Designing a minibinder against a DUF4399 domain-containing protein

Target, a eukaryotic DUF4399 domain-containing protein: MTPANAHAKDGKNGVYFIEPRGDNPVVGQEFVAKFGVKGYELAPASAGLQEGTGHHHLIIDGPAFVEKGQEIPFDDTHLHFGKAQKEGTVKLSPGEHTLTLQFADAKHRSFGKKFAKRITVVVE

Starting binder: QLYEIMDKIYEDFEEIANAIAQEIRLSLAASGSEELKALKKRLIEIYEEFHSIYVKFQDERKKQQ

Folding the sequences together gives this model.
Amino acid sequence: MTPANAHAKDGKNGVYFIEPRGDNPVVGQEFVAKFGVKGYELAPASAGLQEGTGHHHLIIDGPAFVEKGQEIPFDDTHLHFGKAQKEGTVKLSPGEHTLTLQFADAKHRSFGKKFAKRITVVVE
Amino acid sequence: QLYEIMDKIYEDFEEIANAIAQEIRLSLAASGSEELKALKKRLIEIYEEFHSIYVKFQDERKKQQ
Repeated sequence: MTPANAHAKDGKNGVYFIEPRGDNPVVGQEFVAKFGVKGYELAPASAGLQEGTGHHHLIIDGPAFVEKGQEIPFDDTHLHFGKAQKEGTVKLSPGEHTLTLQFADAKHRSFGKKFAKRITVVVE
Repeated sequence: QLYEIMDKIYEDFEEIANAIAQEIRLSLAASGSEELKALKKRLIEIYEEFHSIYVKFQDERKKQQ
């Protein structure tokens, strides 16, 4: 088995935080998070279900990912970026929080673990 | 057309809902009152209902393609 096969799942496809960066980054109580995706194209939810497209969601203090096909809730800990935004303002109380970036289709159904990334931030 | 108007309204609603959701979450972390908890719950229900209506409009649009 080649090294390339060992890294295929962790390869270049997925979602990531452009901001904040690093391990356990320190942030203020209000900051702009910036999102990236590879392997899907950003499209607004209003464009409807189209193969190979989706948009970002941010989960505050939640699971590492939403199971593939499950709808992402619309509540106080789930932020929706259905206009295909690449960034969003985040407000957090002081202390340690997790942020999970999750990609989902136009009906807000998760693309699963492959297109999710959870980080821990330290809010001052 | 009605569908285009609903798309715009929903997109604006979603941005406003994100901002309100964050303020509600922060108020609960600060040990909000029972009245504030009830208002938060009601606002979430309204947001969920509007989302459900929007999904039905999207489904209806798809049938006409």

All structures and binding effects described here come from computation, and none has been measured.

1. The binder's Asp7 rests against target Ser46, Arg25 touches Ile60 and hydrogen-bonds to the backbone of target Asp76 and Lys91, and Leu28 makes no lasting contact. What happens with D7Y/R25Y/L28Y? Predicted affinity falls sharply, and the starting design remains the current lead. The complex cannot be modelled reliably, so contacts offer no explanation, though losing arginine's hydrogen bonds and adding bulky rings are both plausible costs.

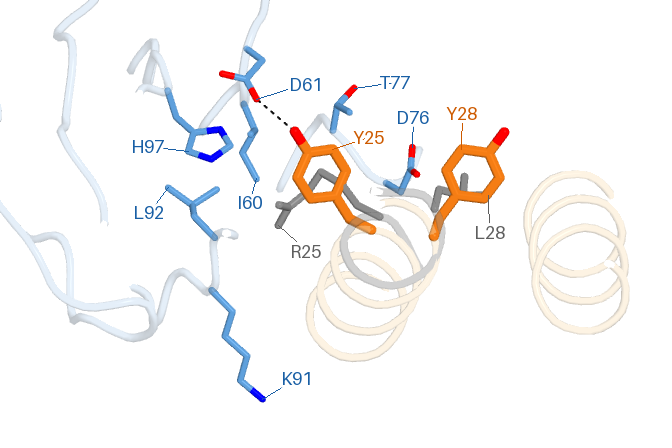
R25Y and L28Y, with old side chains in gray, new ones in orange, and target residues including Ile60, Asp76 and Lys91 in blue. Dashes in these pictures mark polar contacts in a single prediction; some don't hold up in repeat predictions, and the text doesn't count them.

2. Ala17, in the binder's first helix, has no stable partner on the target. How does the much larger side chain of A17F fare? The variant ranks higher and becomes the current lead. Phe17 only grazes target Asp75. The ring may cover surface that alanine cannot reach, but so light a contact does not fully explain the gain.

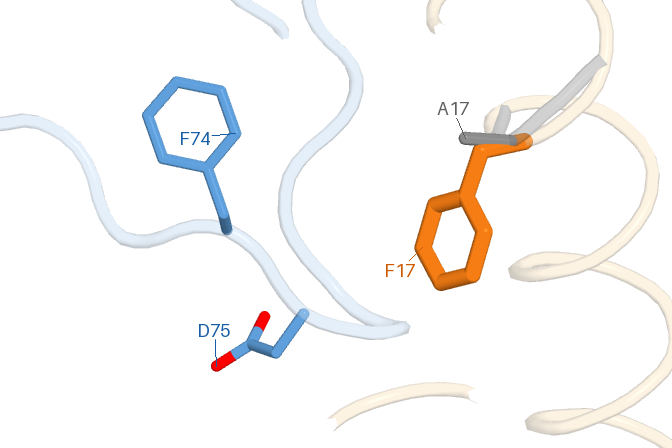
A17F beside target Phe74 and Asp75.

3. Binder Ala21 sits against target Asp76, while in the second helix Glu48 brushes target Phe74 and Gln58 brushes Ala45 and Ser46. What do the rings of A21F/E48H/Q58Y bring? Predicted affinity is essentially unchanged, and none is kept. Phe21 contacts Asp75 and Asp76, His48 lies against Phe74 and hydrogen-bonds to its backbone, and Tyr58 skims Gly48, Leu49 and Lys107 of the target. Gains and costs may cancel, or each may be negligible.

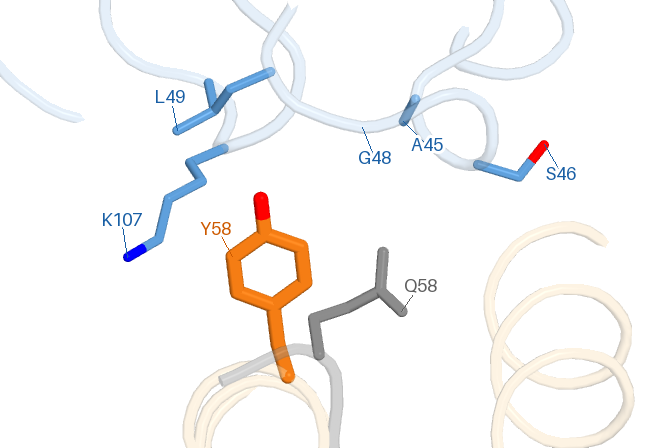
Q58Y with target Ala45, Ser46, Gly48, Leu49 and Lys107.

4. The binder's Glu14 contacts target His80 and hydrogen-bonds to the Gly82 backbone, and Ala21 meets Asp76. Binder Gln22 lies over Leu79 and Val90 and bonds to the backbone of Thr89 and Lys91. Where does E14S/A21K/Q22L land? It is predicted to bind more weakly and is dropped. Lys21 bonds to the backbone of target Phe74, Asp75 and His78, but Ser14 and Leu22 lose their predecessors' backbone bonds. Binder Arg25 loses its own too, while pairing with target Asp61. These losses probably outweigh the gains.

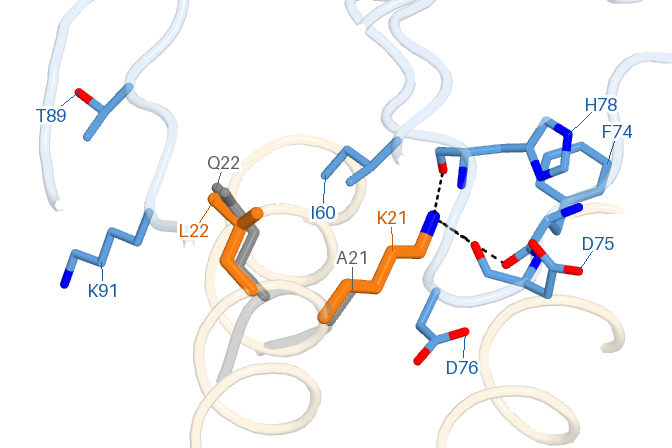
Q22L and A21K among target Phe74, Asp75, Asp76, His78, Thr89 and Lys91.

5. Binder Asp7 touches target Ser46, and Asn18 contacts target Leu79 while hydrogen-bonding to the His80 backbone. What follows from the smaller side chains of D7S/N18T? The pair ranks lower, so the current lead stands. Ser7 hardly reaches Ser46, and Thr18 keeps the Leu79 contact without the hydrogen bond. With both changed together, neither can be assigned the blame.

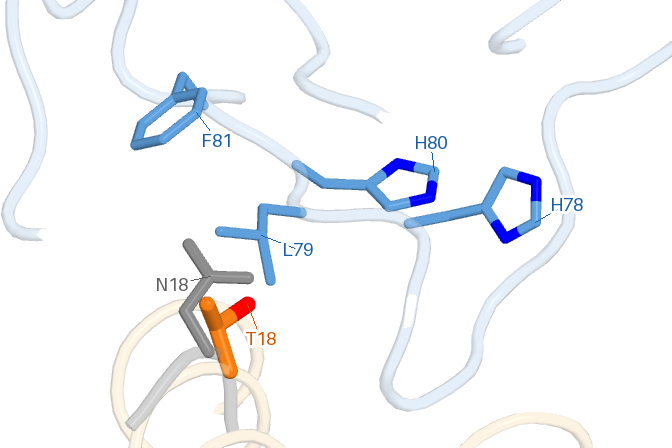
N18T near target Leu79 and His80.

6. The binder's Glu48 has only a glancing contact with target Phe74. What does E48Y do on its own? Predicted affinity rises, and the substitution is carried forward. Tyr48 lies against Phe74 and hydrogen-bonds to its backbone. An aromatic ring with a hydroxyl probably suits this loop better than a carboxylate, given the acidic Asp75 and Asp76 next door. Histidine made similar contacts in variant 3 with no net gain, but it came with other substitutions.

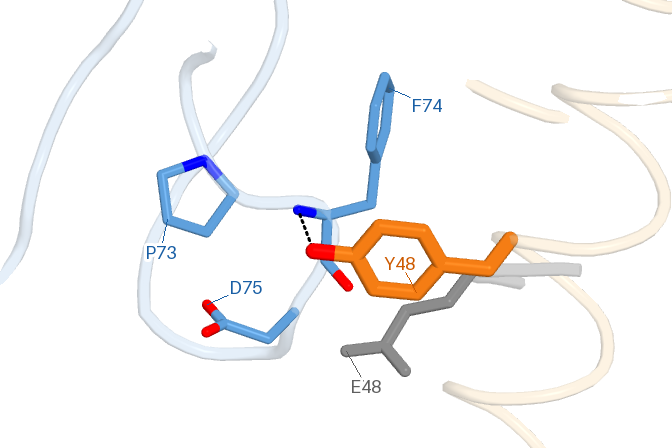
E48Y alongside target Pro73, Phe74 and Asp75.

7. Binder Ala21 touches target Asp76, whereas Ala29 and Glu34 have no regular target partners. How does A21L/A29E/E34K compare? The combination is computed to be favorable and becomes the current lead. Leu21 spans Asp75 and Asp76, Glu29 hydrogen-bonds to target Ser93, and Lys34 stays out of contact. Some contacts fade, including binder Gln22 with Val90 and Arg25 with Ile60. Fuller loop coverage and the new bond may both help, but their shares cannot be separated.

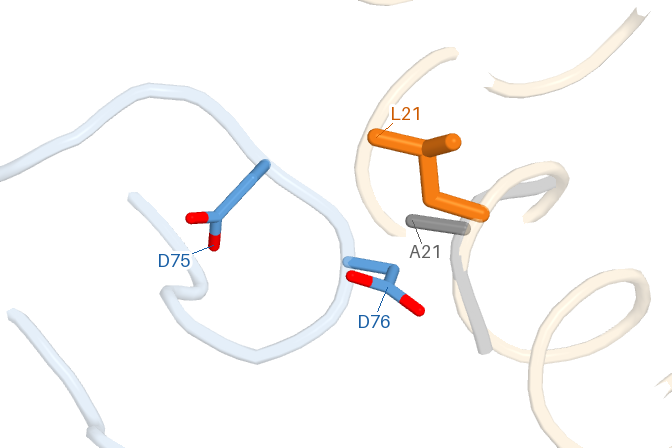
A21L against target Asp75 and Asp76.

8. Asp12 in the binder's first helix does not consistently touch the target. Does removing its charge with D12N matter? The variant ranks about level with the current lead and is not adopted. Asn12 finds no partner either, which probably explains the indifference.

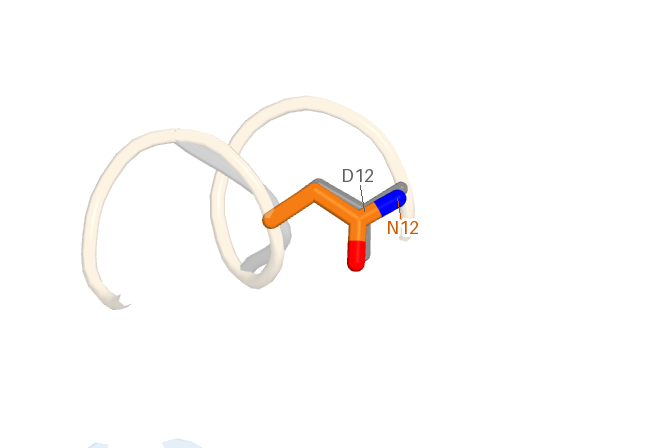
D12N, with no target residue near enough to be drawn.

9. Binder Glu14 contacts target His80 and bonds to the Gly82 backbone, Arg25 bonds to the backbone of Asp76 and Lys91, and Gln58 bonds to that of Ala45. What is the effect of E14Q/R25Q/Q58L? The variant is predicted to bind far more weakly and is discarded. All those hydrogen bonds vanish: Gln14 retains only its His80 contact, Gln25 scarcely reaches Asp76, and Leu58 disengages. Arg25 was also replaced in variant 1, so its long, charged side chain is a likely anchor, though neither variant isolates it.

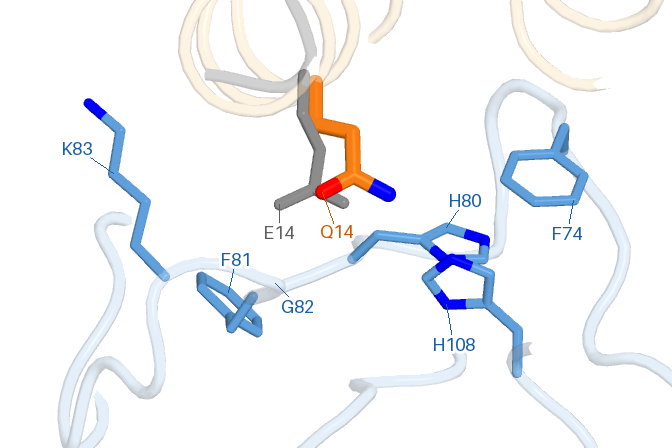
E14Q near target His80, Gly82 and Lys83.

10. The binder's Glu11 hydrogen-bonds to target Ser46 and lies against Lys83. What comes of reversing its charge with E11K? Predicted affinity falls, and glutamate stays. Lys11 makes the same contacts, although binder His51 loses a hydrogen bond to target Glu71. The likelier cause is electrostatic, since a positive charge now sits beside the positive Lys83.

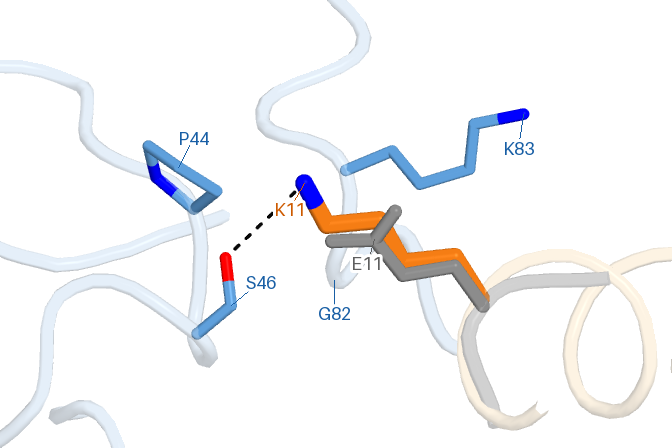
E11K with target Ser46 and Lys83.

11. Late in the second helix, binder Arg61 hydrogen-bonds to the backbone of target Ser46. How does another charge reversal, R61E, turn out? There is no appreciable change in predicted affinity, and the current lead is retained. Glu61 leaves the interface, while binder Arg25 regains contact with target Ile60. The Arg61 bond seems to contribute little, perhaps because it lies at the exposed rim.

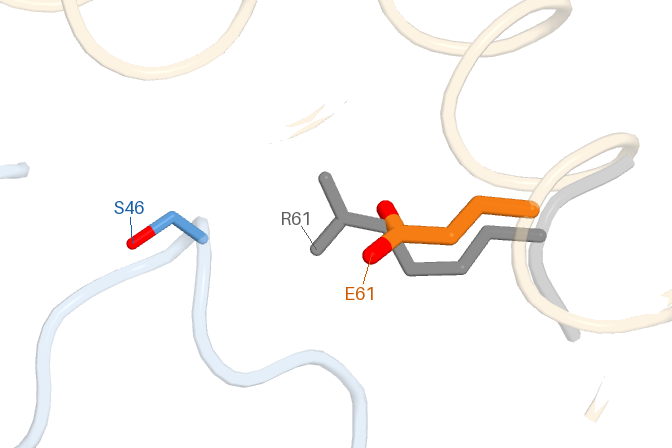
R61E near target Ser46.

12. Binder His51 hydrogen-bonds to target Glu71 and touches Phe74 and His108. What does H51D make of this spot? It ranks about the same and is not kept. Asp51 stays against Phe74 and bonds to His108 in place of Glu71, so one polar partner may simply compensate for another.

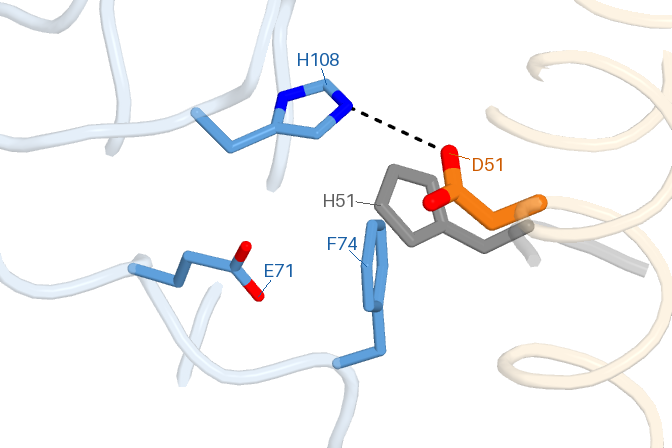
H51D among target Glu71, Phe74 and His108.

13. Binder Glu14 reaches target His80 and the Gly82 backbone. What if E14D shortens it by one carbon? Predicted affinity holds steady, leaving the current lead in place. Asp14 preserves both interactions. Serine and glutamine lost the Gly82 bond in variants that ranked lower, which hints that the carboxylate matters more than the length.

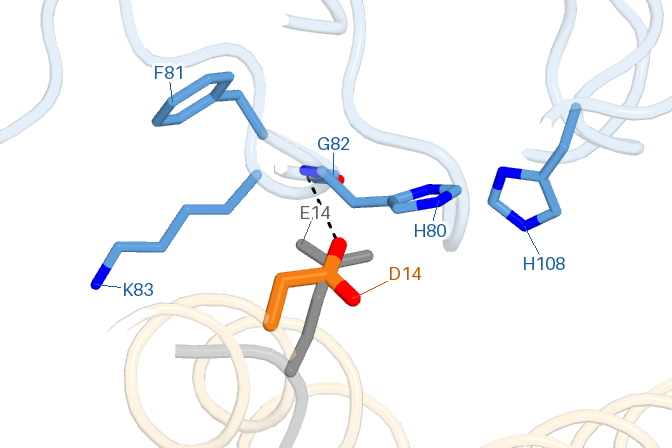
E14D beside target His80, Gly82 and Lys83.

14. The binder's Asp59 forms a salt bridge with target Lys107. How does the uncharged amide of D59N compare? The substitution is computed to be neutral and is set aside. Asn59 loses touch with the target, suggesting that the bridge is worth little, as is common for charge pairs exposed to water.

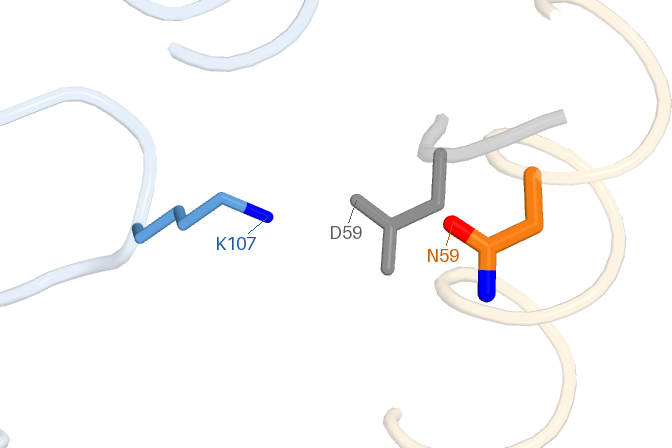
D59N near target Lys107.

15. Binder Arg61 still bonds to the backbone of target Ser46. What happens when R61G removes the side chain altogether? The ranking hardly moves, and the current lead is unchanged. Gly61 makes no lasting contact, and binder Arg25 again meets target Ile60. Together with R61E, this suggests that the arginine is dispensable.

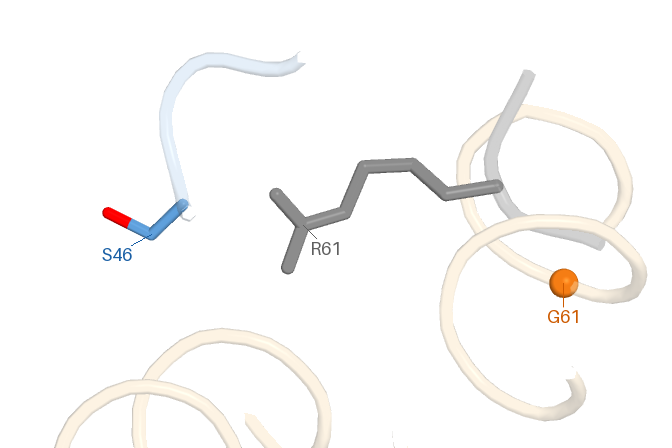
R61G with target Ser46.

16. Binder Asp7 leans on target Ser46. What does D7N, similar in shape but uncharged, do here? The variant is predicted to bind about as tightly as the current lead and does not replace it. Asn7 keeps the contact, so negative charge appears unnecessary at this position.

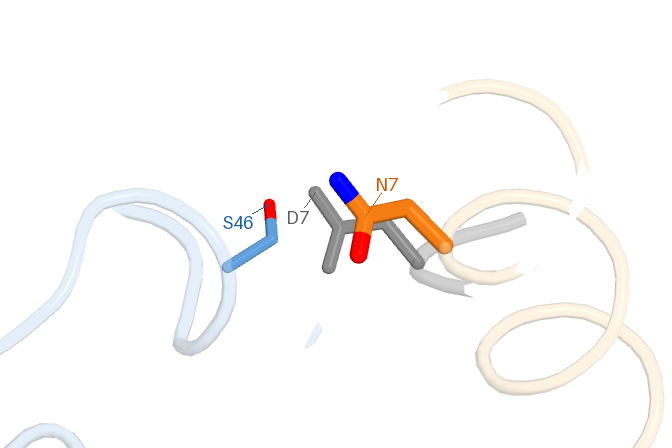
D7N next to target Ser46.

17. The binder's terminal Gln1 has no stable target contact, while Asn18 touches target Leu79 and bonds to the His80 backbone. How does Q1N/N18T fare? It is predicted to bind more tightly and becomes the current lead. Asn1 remains free, and Thr18 contacts Leu79 without the backbone bond. Elsewhere, binder Tyr10 bonds to target His108 and Asp12 pairs with Lys83, while binder His51 and Glu15 lose contacts. The interface may settle differently, but the cause is unclear. N18T ranked lower in variant 5, so its companion substitution or the surrounding sequence probably matters.

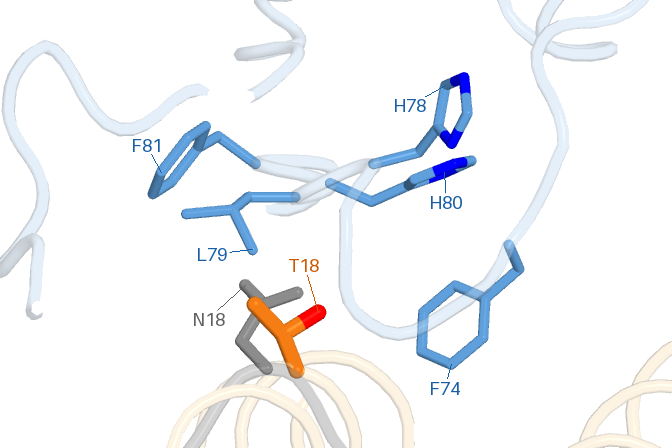
N18T with target Phe74, Leu79 and His80.

18. Val55 in the binder's second helix does not engage the target. What does the charge of V55E add? Predicted affinity stays about where it was, and valine is retained. Glu55 forms a salt bridge with target Lys107. As with D59N, pairing with this lysine seems to count for little.

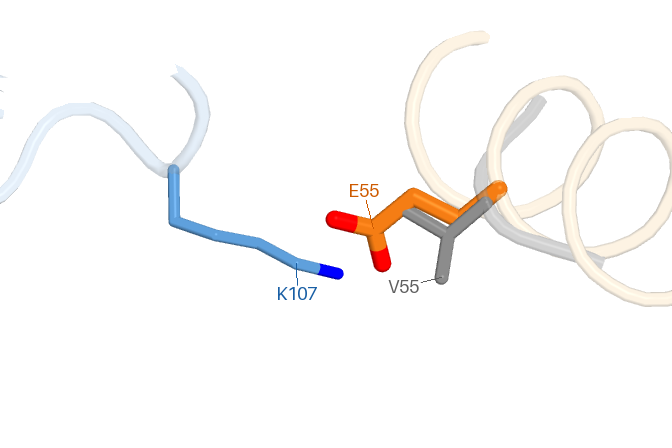
V55E near target Lys107.

19. Binder Asp7 touches target Ser46, Tyr10 hydrogen-bonds to His108, and Tyr47 rests against Phe74. What results from D7E/Y10L/Y47D? The variant ranks far lower and is not kept. Glu7 and Asp47 retain their partners, but Leu10 loses His108, and binder Phe17 and Leu21 no longer contact Phe74. Placing a charge beside that ring and thinning its nonpolar cover is a plausible cause, although no substitution is tested alone.

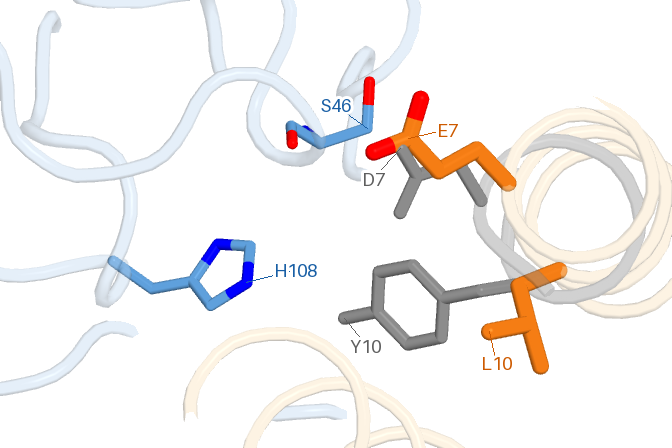
D7E and Y10L with target Ser46 and His108.

The best design overall is variant 17, which carries Q1N/A17F/N18T/A21L/A29E/E34K/E48Y. It ranks far higher than the starting binder, and its interface is predicted with confidence.

Final binder: NLYEIMDKIYEDFEEIFTAILQEIRLSLEASGSKELKALKKRLIEIYYEFHSIYVKFQDERKKQQ

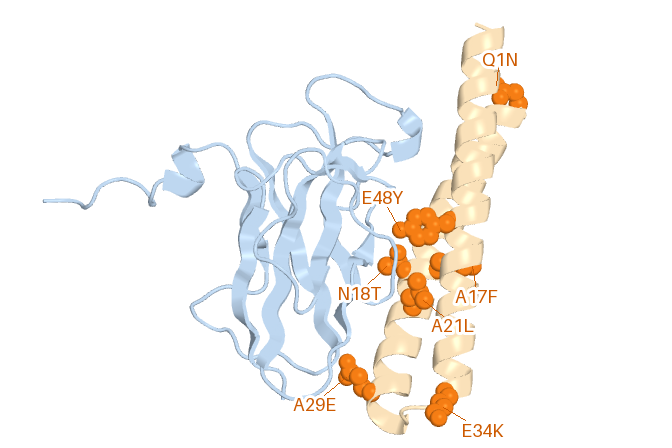
The whole final complex, with the target in pale blue, the binder in pale orange, and side chains that differ from the start as orange spheres.

The predictions favor aromatic and nonpolar cover for the target's Phe74 to Asp76 loop, supplied by binder Phe17, Leu21, Ile44, Tyr47 and Tyr48, with Lys40 pairing with Asp76. The evidence is clearest for Phe17 and Tyr48, each of which raises predicted affinity alone.

They also favor side chains that hydrogen-bond to the target's backbone: an acid at binder position 14 for Gly82, glutamine at 22 for Thr89 and Lys91, and arginine at 25 for Asp76 and Lys91. Support for these comes mostly from combined substitutions. Acidic binder residues 11, 12 and 15 complement target Lys83, and Glu23 complements Lys91, while binder Leu26 and Glu29 extend the interface to Ser93.

The changes to avoid, going by these predictions, are a positive charge beside target Lys83, replacement of binder Arg25, and loss of the binder's Tyr10 and Tyr47 together. Salt bridges to target Lys107 and the hydrogen bond from binder Arg61 make little computed difference, leaving those positions freer to vary.